Engineer: An exposed strand edge offers backbone hydrogen bonds that water can supply just as well, so a binder must also suit the greasy and charged side chains around it. That is the problem posed by this BFN domain-containing protein from unclassified Deltaproteobacteria.

The target sequence is: MNTLIQLEIGVLLIDTATQQPVVMLKDLNEERALPIVIGLSEAGAIASEMERLQFPRPMTHDLLKNLLDTFQATLEKIVVCDLRENTFYAQLHITKDGEELLVDARPSDAIALALRAGAAIYACESVIDKAAVSTSKLQVEEPPEPEELHVPEASDDAELIKEFLEGLREGDFGKYKM

The starting 66-residue minibinder is: RHYRVKVHVRNPDDDEFDIDLYAFFPDNDKDDDEAEEYLRSVVAQILKYYLGVDPDSEIRIRVIRR

The two are predicted to dock like this:
């Protein structure tokens, strides 16, 4: 059994052109972060809970939480437990009637459910050692950024984020037909 | 809190491309300066480690606050 390292969400990144999301799970000291490429719908489930958005109907991961509650099962934690052939694997650690149940899950779904259930997020140290990147401030990359002409397009940026989140609320992954 | 991150990459063979990201942080995690610093570090590492950007490339990262 590998040592478990507790993680939390550091940041969710979404490429605006490809709409490819990456969730960065950071250790509690912010020395390392585990990047996990995820699907757009799962990114929306994570983002909506981070923003505490309320929807008129339960979304998929809300429904999963409701099912756990209905069956009187408790999500104790989730663990990103393996990386095989560039695919991350996670386990839901659930207790029901005093028994521990392990359920295989994609990390994206496990994270989305953990946020809703208030469950801690872990990864095996072996996964961290294989796939995490250093985010320590001792890593001095010299990023000379030009302080040129930042045109604040806050209205455009806010609108794009709003449209992305609106699409998730309506159950449409693209806000319009592609 | 949300940030826009604009990344410009010029490879050593003069190929250039841009990446435009939205970044979502948990509430009350970082102030604007801390978030920008974290984003610069994270984006640089993703470019190098996961997107295979040549380490000799010129990289410019702009973080647009709110």

Analyst: All structures and outcomes here are model predictions, not experimental findings. The binder's second strand pairs with the target backbone at Leu12, Ile14 and Thr16, while its helix lies against target Met24 and Val133. Each mutant is compared with the template, the best design so far.

Engineer: What do the binder substitutions Ala23 to Leu and Phe25 to Asp do?

Analyst: The modelled interaction gets much weaker, with no reliable placement of the binder. In the second strand, Ala23 only grazes target Val11, Leu12 and Leu13, while Phe25 rests on Val11. Leucine may crowd that space, and aspartate would put charge against a hydrophobic side chain.

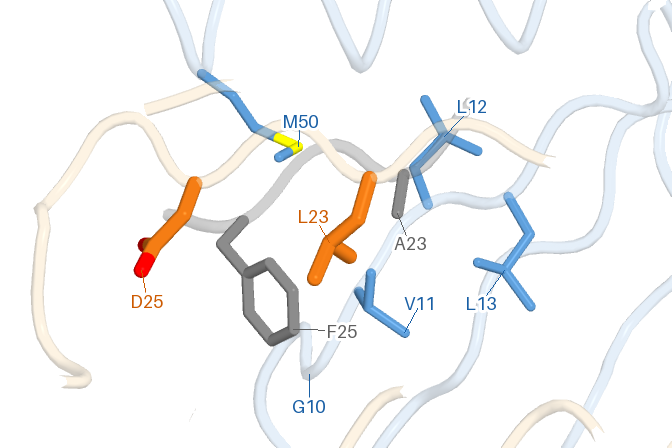
Ala23 to Leu and Phe25 to Asp are overlaid on the template's pose near target Val11 and Leu13, with old side chains gray, new ones orange and target residues blue. Here and below, any dashes link polar atoms that lie close in one sampled model; only those that persist from model to model count as bonds in the text.

Engineer: How about Tyr22 to Phe, Phe24 to Tyr, Leu39 to Ile and Val42 to Leu?

Analyst: This mutant is predicted to bind more weakly. The binder shifts, and position 22 loses target Thr16, Asp157 and Leu160. The salt bridge from binder Asp27 to target Arg52 also goes. Tyr24 and the helix's Leu42 touch more of the target than before, apparently without compensating.

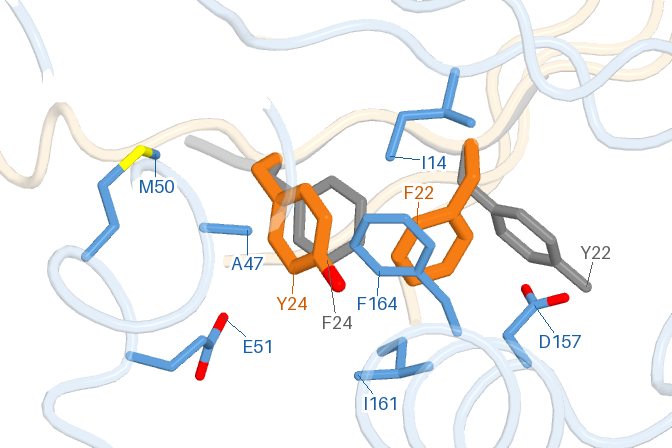
Phe24 to Tyr and Tyr22 to Phe appear beside target Ile14, Glu51 and Ile161.

Engineer: And Asp14 to Gly with Tyr22 to Ile?

Analyst: The pair is expected to enhance affinity, and both enter the template. Binder position 14 has no lasting contact either way. Ile22 keeps the backbone bond to target Ile14 and still touches Thr16 and Ile161, while binder Phe24 gains target Ala47 and Met50. Beta-branched isoleucine may steady the pairing strand, though neither substitution is tested alone.

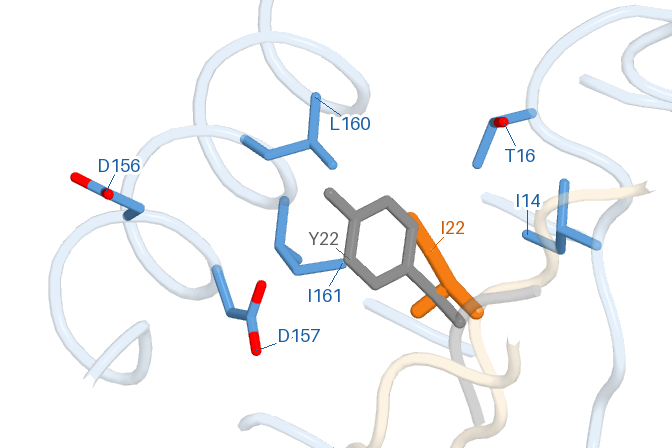
Tyr22 to Ile is shown with target Ile14, Thr16 and Ile161.

Engineer: What comes of Leu21 to Tyr, Ala23 to Phe, Val42 to Tyr and Arg66 to Met?

Analyst: Predicted binding is far weaker, and no dependable complex emerges. In the template, Leu21 meets target Asp15, and Val42 sits against target Met24 and Thr135. Aromatic rings at 21, 23 and 42 plausibly overfill the interface. Binder Arg66 hardly reaches the target.

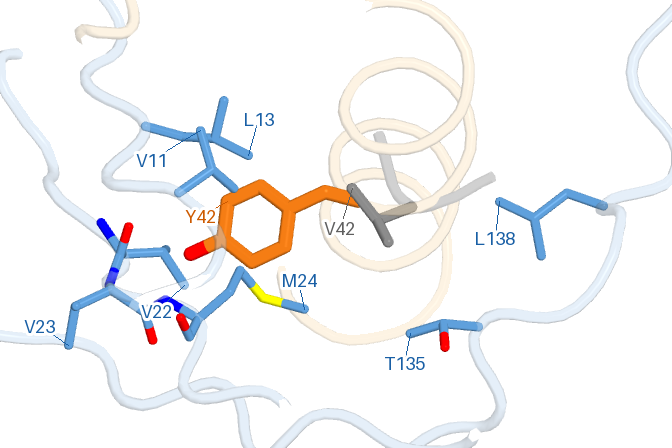
Val42 to Tyr is overlaid on the template's pose among target Leu13, Met24 and Thr135.

Engineer: What about Phe24 to Ile with Ile61 to Asn?

Analyst: The modelled interaction gets weaker. Ile24 holds the backbone bond to target Leu12 but gives up the ring's contacts with Ile14, Ala47, Glu51 and Ile161. Position 61, in the binder's third strand, scarcely meets the target, but a polar residue there could disturb the fold.

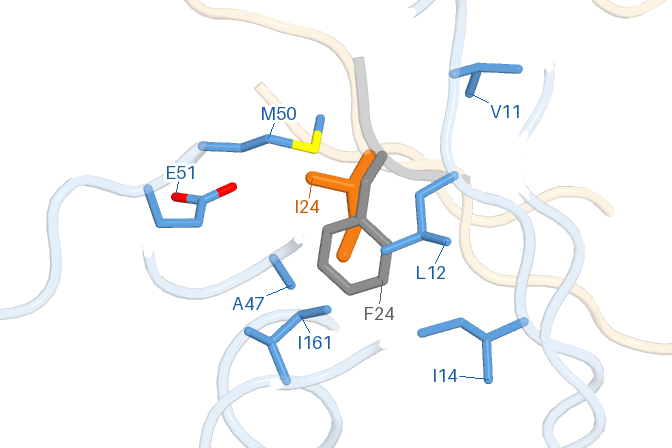
Phe24 to Ile is drawn with target Leu12, Met50 and Ile161.

Engineer: Take Phe24 to Ser, Asp27 to Asn, Leu51 to Phe and Ile59 to Leu.

Analyst: Together they are expected to reduce affinity. Ser24 retains the backbone bond but none of the ring's packing. In the following loop, Asn27 trades the salt bridge with target Arg52 for a hydrogen bond to the Met50 backbone. Binder position 51 keeps its partners and 59 has none, so the first two look likelier causes.

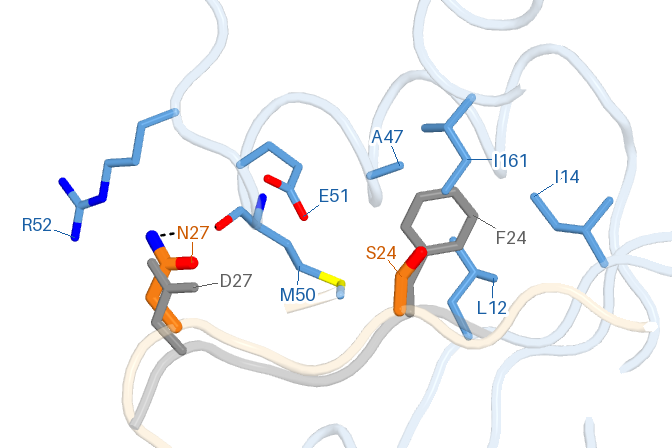
Phe24 to Ser and Asp27 to Asn appear with target Leu12, Met50 and Arg52.

Engineer: How do Asp20 to Gln and Gln45 to Ala fare?

Analyst: Predicted affinity is about the same, so the template stays. Gln20 preserves the hydrogen bonds to target Thr16, which use the binder's backbone. On the helix, Ala45 still touches target Val133 but loses Leu138 and a hydrogen bond to Ser134, suggesting those are dispensable.

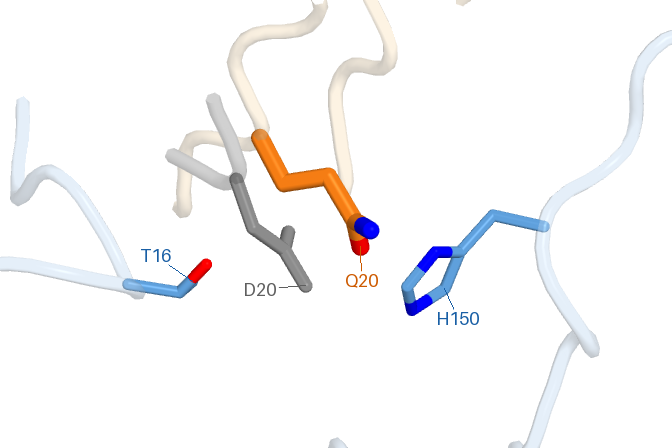
Asp20 to Gln is shown beside target Thr16 and His150.

Engineer: And Ala23 to Met with Tyr50 to Phe?

Analyst: That mutant is predicted to bind much more weakly. Met23 now presses on target Val11 and Leu13, but the binder's Tyr38 and Val43 lose those same residues, as though methionine wedges the helix away. Phe50 gains hydrophobic contacts but, lacking a hydroxyl, loses the hydrogen bond to the backbone of target Ala131. Either could contribute.

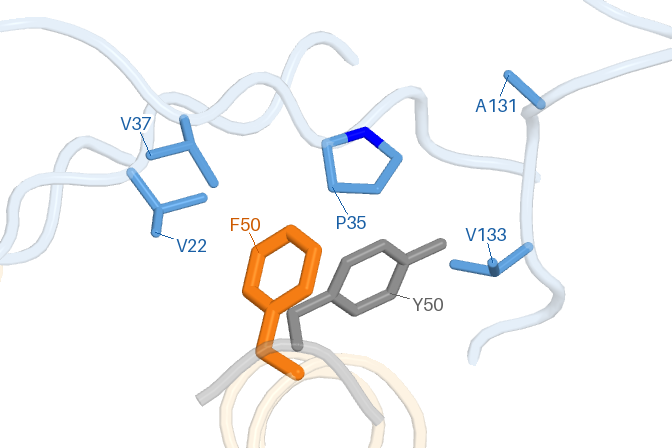
Tyr50 to Phe is drawn among target Val22, Pro35, Val37 and Ala131.

Engineer: What happens with Phe24 to Met and Tyr50 to Asp?

Analyst: Expected affinity falls. Met24 keeps target Leu12, Ala47 and Glu51 but misses Ile14, Met50 and Ile161. Asp50 merely brushes target Pro35 and loses the Ala131 bond. A short, charged side chain probably suits that nonpolar patch poorly.

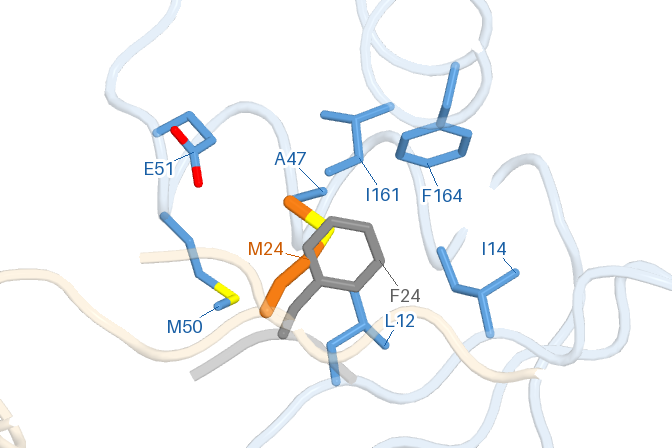
Phe24 to Met appears with target Leu12, Ala47 and Glu51.

Engineer: How about Asp20 to Glu and Asp27 to Glu?

Analyst: The modelled interaction is essentially unchanged, and neither is adopted. Glu20 keeps the backbone bonds to target Thr16. Glu27 loses the salt bridge to target Arg52, which suggests that this bridge contributes little.

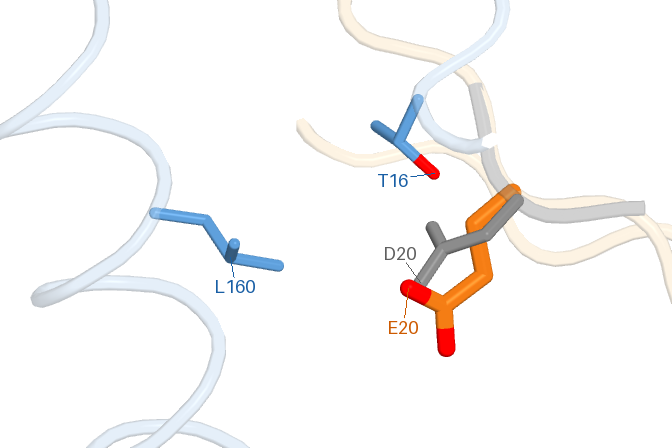
Asp20 to Glu is shown near target Thr16 and Leu160.

Engineer: Consider Asp20 to Tyr, Leu21 to Asn, Phe24 to Pro and Tyr50 to Asp.

Analyst: These are expected to reduce affinity sharply, and no credible bound arrangement remains. Proline lacks the amide hydrogen used in strand pairing, so at 24 it likely disrupts the link to target Leu12. The mutant also replaces the side chains resting on target Asp15 and Pro35, so blame may be shared.

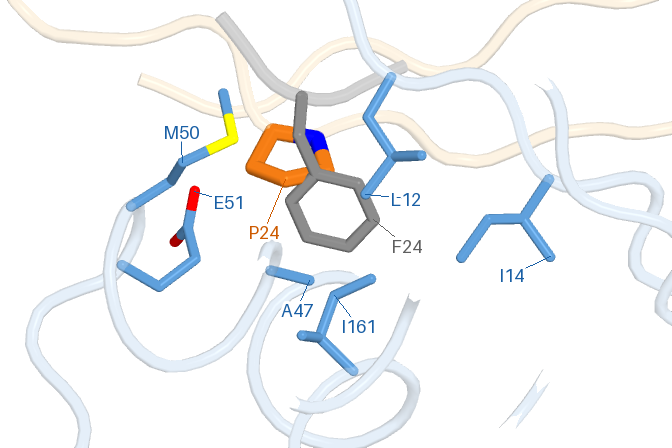
Phe24 to Pro is overlaid on the template's pose beside target Leu12, Ile14 and Met50.

Engineer: What of His2 to Ala, Leu21 to Ser, Phe24 to Leu and Tyr38 to Arg?

Analyst: The modelled interaction gets far weaker, leaving the new contacts uncertain. Alanine cannot make the hydrogen bond from His2, in the first strand, to target Glu51. Positions 21 and 24 shrink, and Arg38 brings charge where tyrosine covers target Gly10 and Val11. The losses may add up.

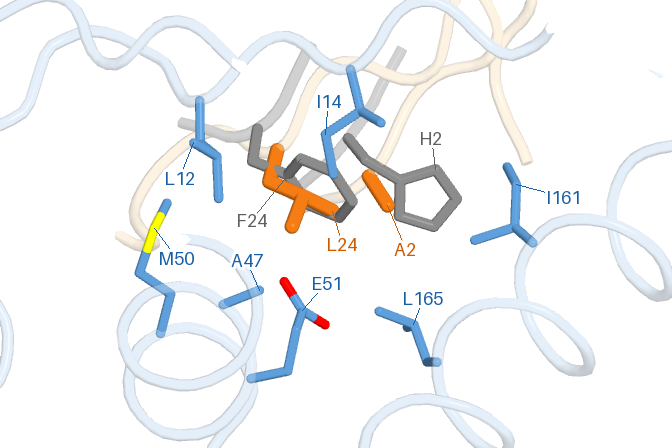
Phe24 to Leu and His2 to Ala are drawn with target Leu12, Glu51 and Ile161.

Engineer: And His2 to Arg with Lys30 to Arg?

Analyst: This pair is predicted to bind more weakly. Arg2 forms a salt bridge with target Glu51, while the loop's Arg30, like lysine, is attracted by target Glu30 and repelled by Lys26. Binder Arg1 loses its backbone bond to target Glu51, but other contacts appear, so there is no clear explanation.

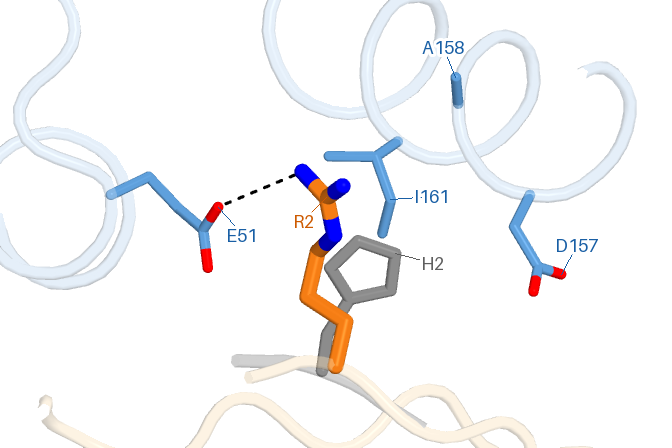
His2 to Arg appears beside target Glu51 and Ile161.

Engineer: What do His2 to Arg, Phe24 to Ile, Ser41 to Arg and Gln45 to Ala give?

Analyst: The modelled interaction gets stronger, and all four join the template. On the helix, Ser41 bonds only to the backbone of target Thr135. Arg41 keeps that, engages target Glu30 through both charge and backbone, and lies along Lys137. The binder shifts, with Arg2 pairing with target Glu51 and reaching Leu165 and Arg169, and binder Asp27 gaining a backbone bond to target Met50. Ile24 and Ala45 touch less than their predecessors. Arg41 is a tempting explanation, since the other three appear in earlier mutants that bring no gain, but it is never isolated.

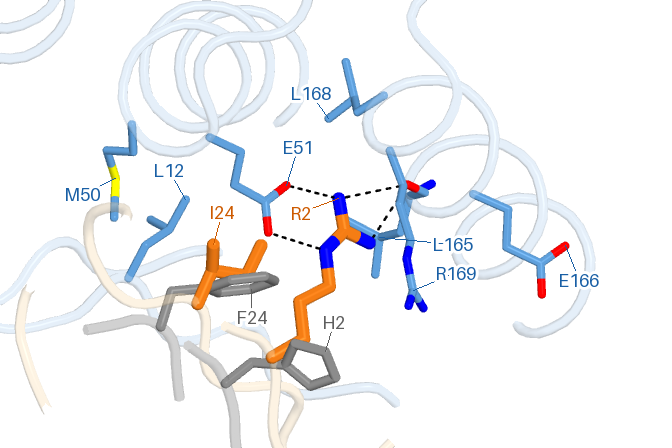
Phe24 to Ile and His2 to Arg are shown with target Leu12, Glu51, Leu165 and Arg169.

Engineer: How about Asp20 to Glu, Phe25 to Lys, Arg41 to Val and Tyr50 to Phe?

Analyst: Predicted affinity drops steeply. Val41 touches target Thr135 and Leu138 but cannot replace arginine's polar bonds, and as the binder shifts, its Lys30 also loses target Glu30. Lys25 brings charge near target Val11, and Phe50 exchanges target Val133 and Leu149 for Val22 and Val37. Any of these could matter.

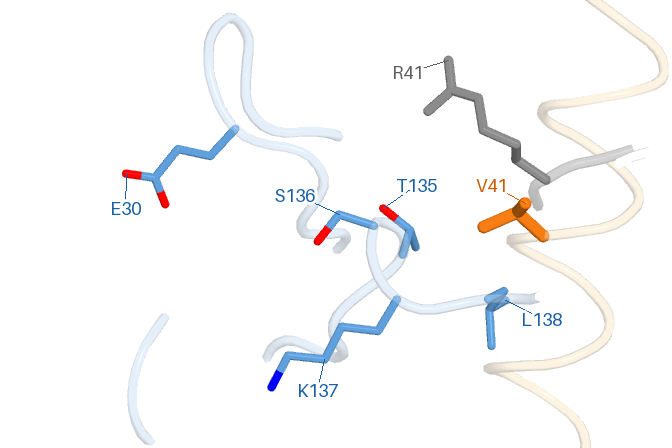
Arg41 to Val is drawn with target Glu30, Thr135, Lys137 and Leu138.

Engineer: And Asp20 to Gln with Ile61 to Asn?

Analyst: The mutant is predicted to bind far more weakly, which the contacts hardly explain. Gln20 keeps its bonds to target Thr16, position 61 has no stable partner, and binder Tyr49 loses target Ser134. Since Gln20 is tolerated earlier and both mutants with Asn61 fare worse, Ile61 may support the binder's own fold.

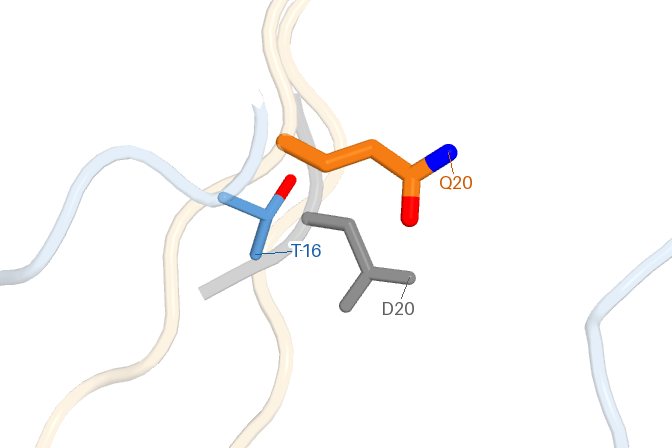
Asp20 to Gln is shown next to target Thr16.

Engineer: Which design comes out best overall?

Analyst: The one carrying His2 to Arg, Asp14 to Gly, Tyr22 to Ile, Phe24 to Ile, Ser41 to Arg and Gln45 to Ala. It is predicted to bind much more tightly than the start, with a confidently modelled interface.

Its sequence is: RRYRVKVHVRNPDGDEFDIDLIAIFPDNDKDDDEAEEYLRRVVAAILKYYLGVDPDSEIRIRVIRR

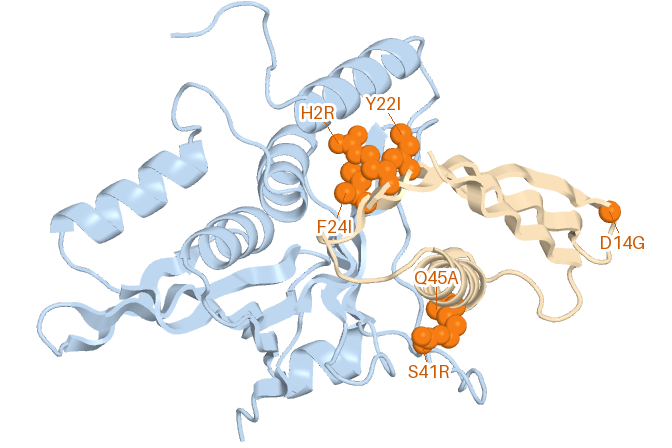
The final complex shows the target in pale blue and the binder in pale orange, with side chains that differ from the start as orange spheres.

Engineer: So what does this target want from a binder?

Analyst: The predictions favor a strand whose positions 20, 22 and 24 pair with target Thr16, Ile14 and Leu12. Position 20 accepts Asp, Gln or Glu, 22 suits isoleucine, and 24 suits phenylalanine or, in the final combination, isoleucine. Binder Phe25 and Tyr38 cover target Val11, Val42 and Ile46 cover target Met24, and Tyr49 and Tyr50 cover target Val133. Arginines at 2 and 41 meet target Glu51 and Glu30, though their benefit appears only in combination.

Judging from mutants with several substitutions each, the predictions disfavor bulk in place of binder Ala23, proline or serine at 24, charge at 25, and replacing Tyr50. They also favor keeping Ile61 hydrophobic, even though it makes no steady contact with the target.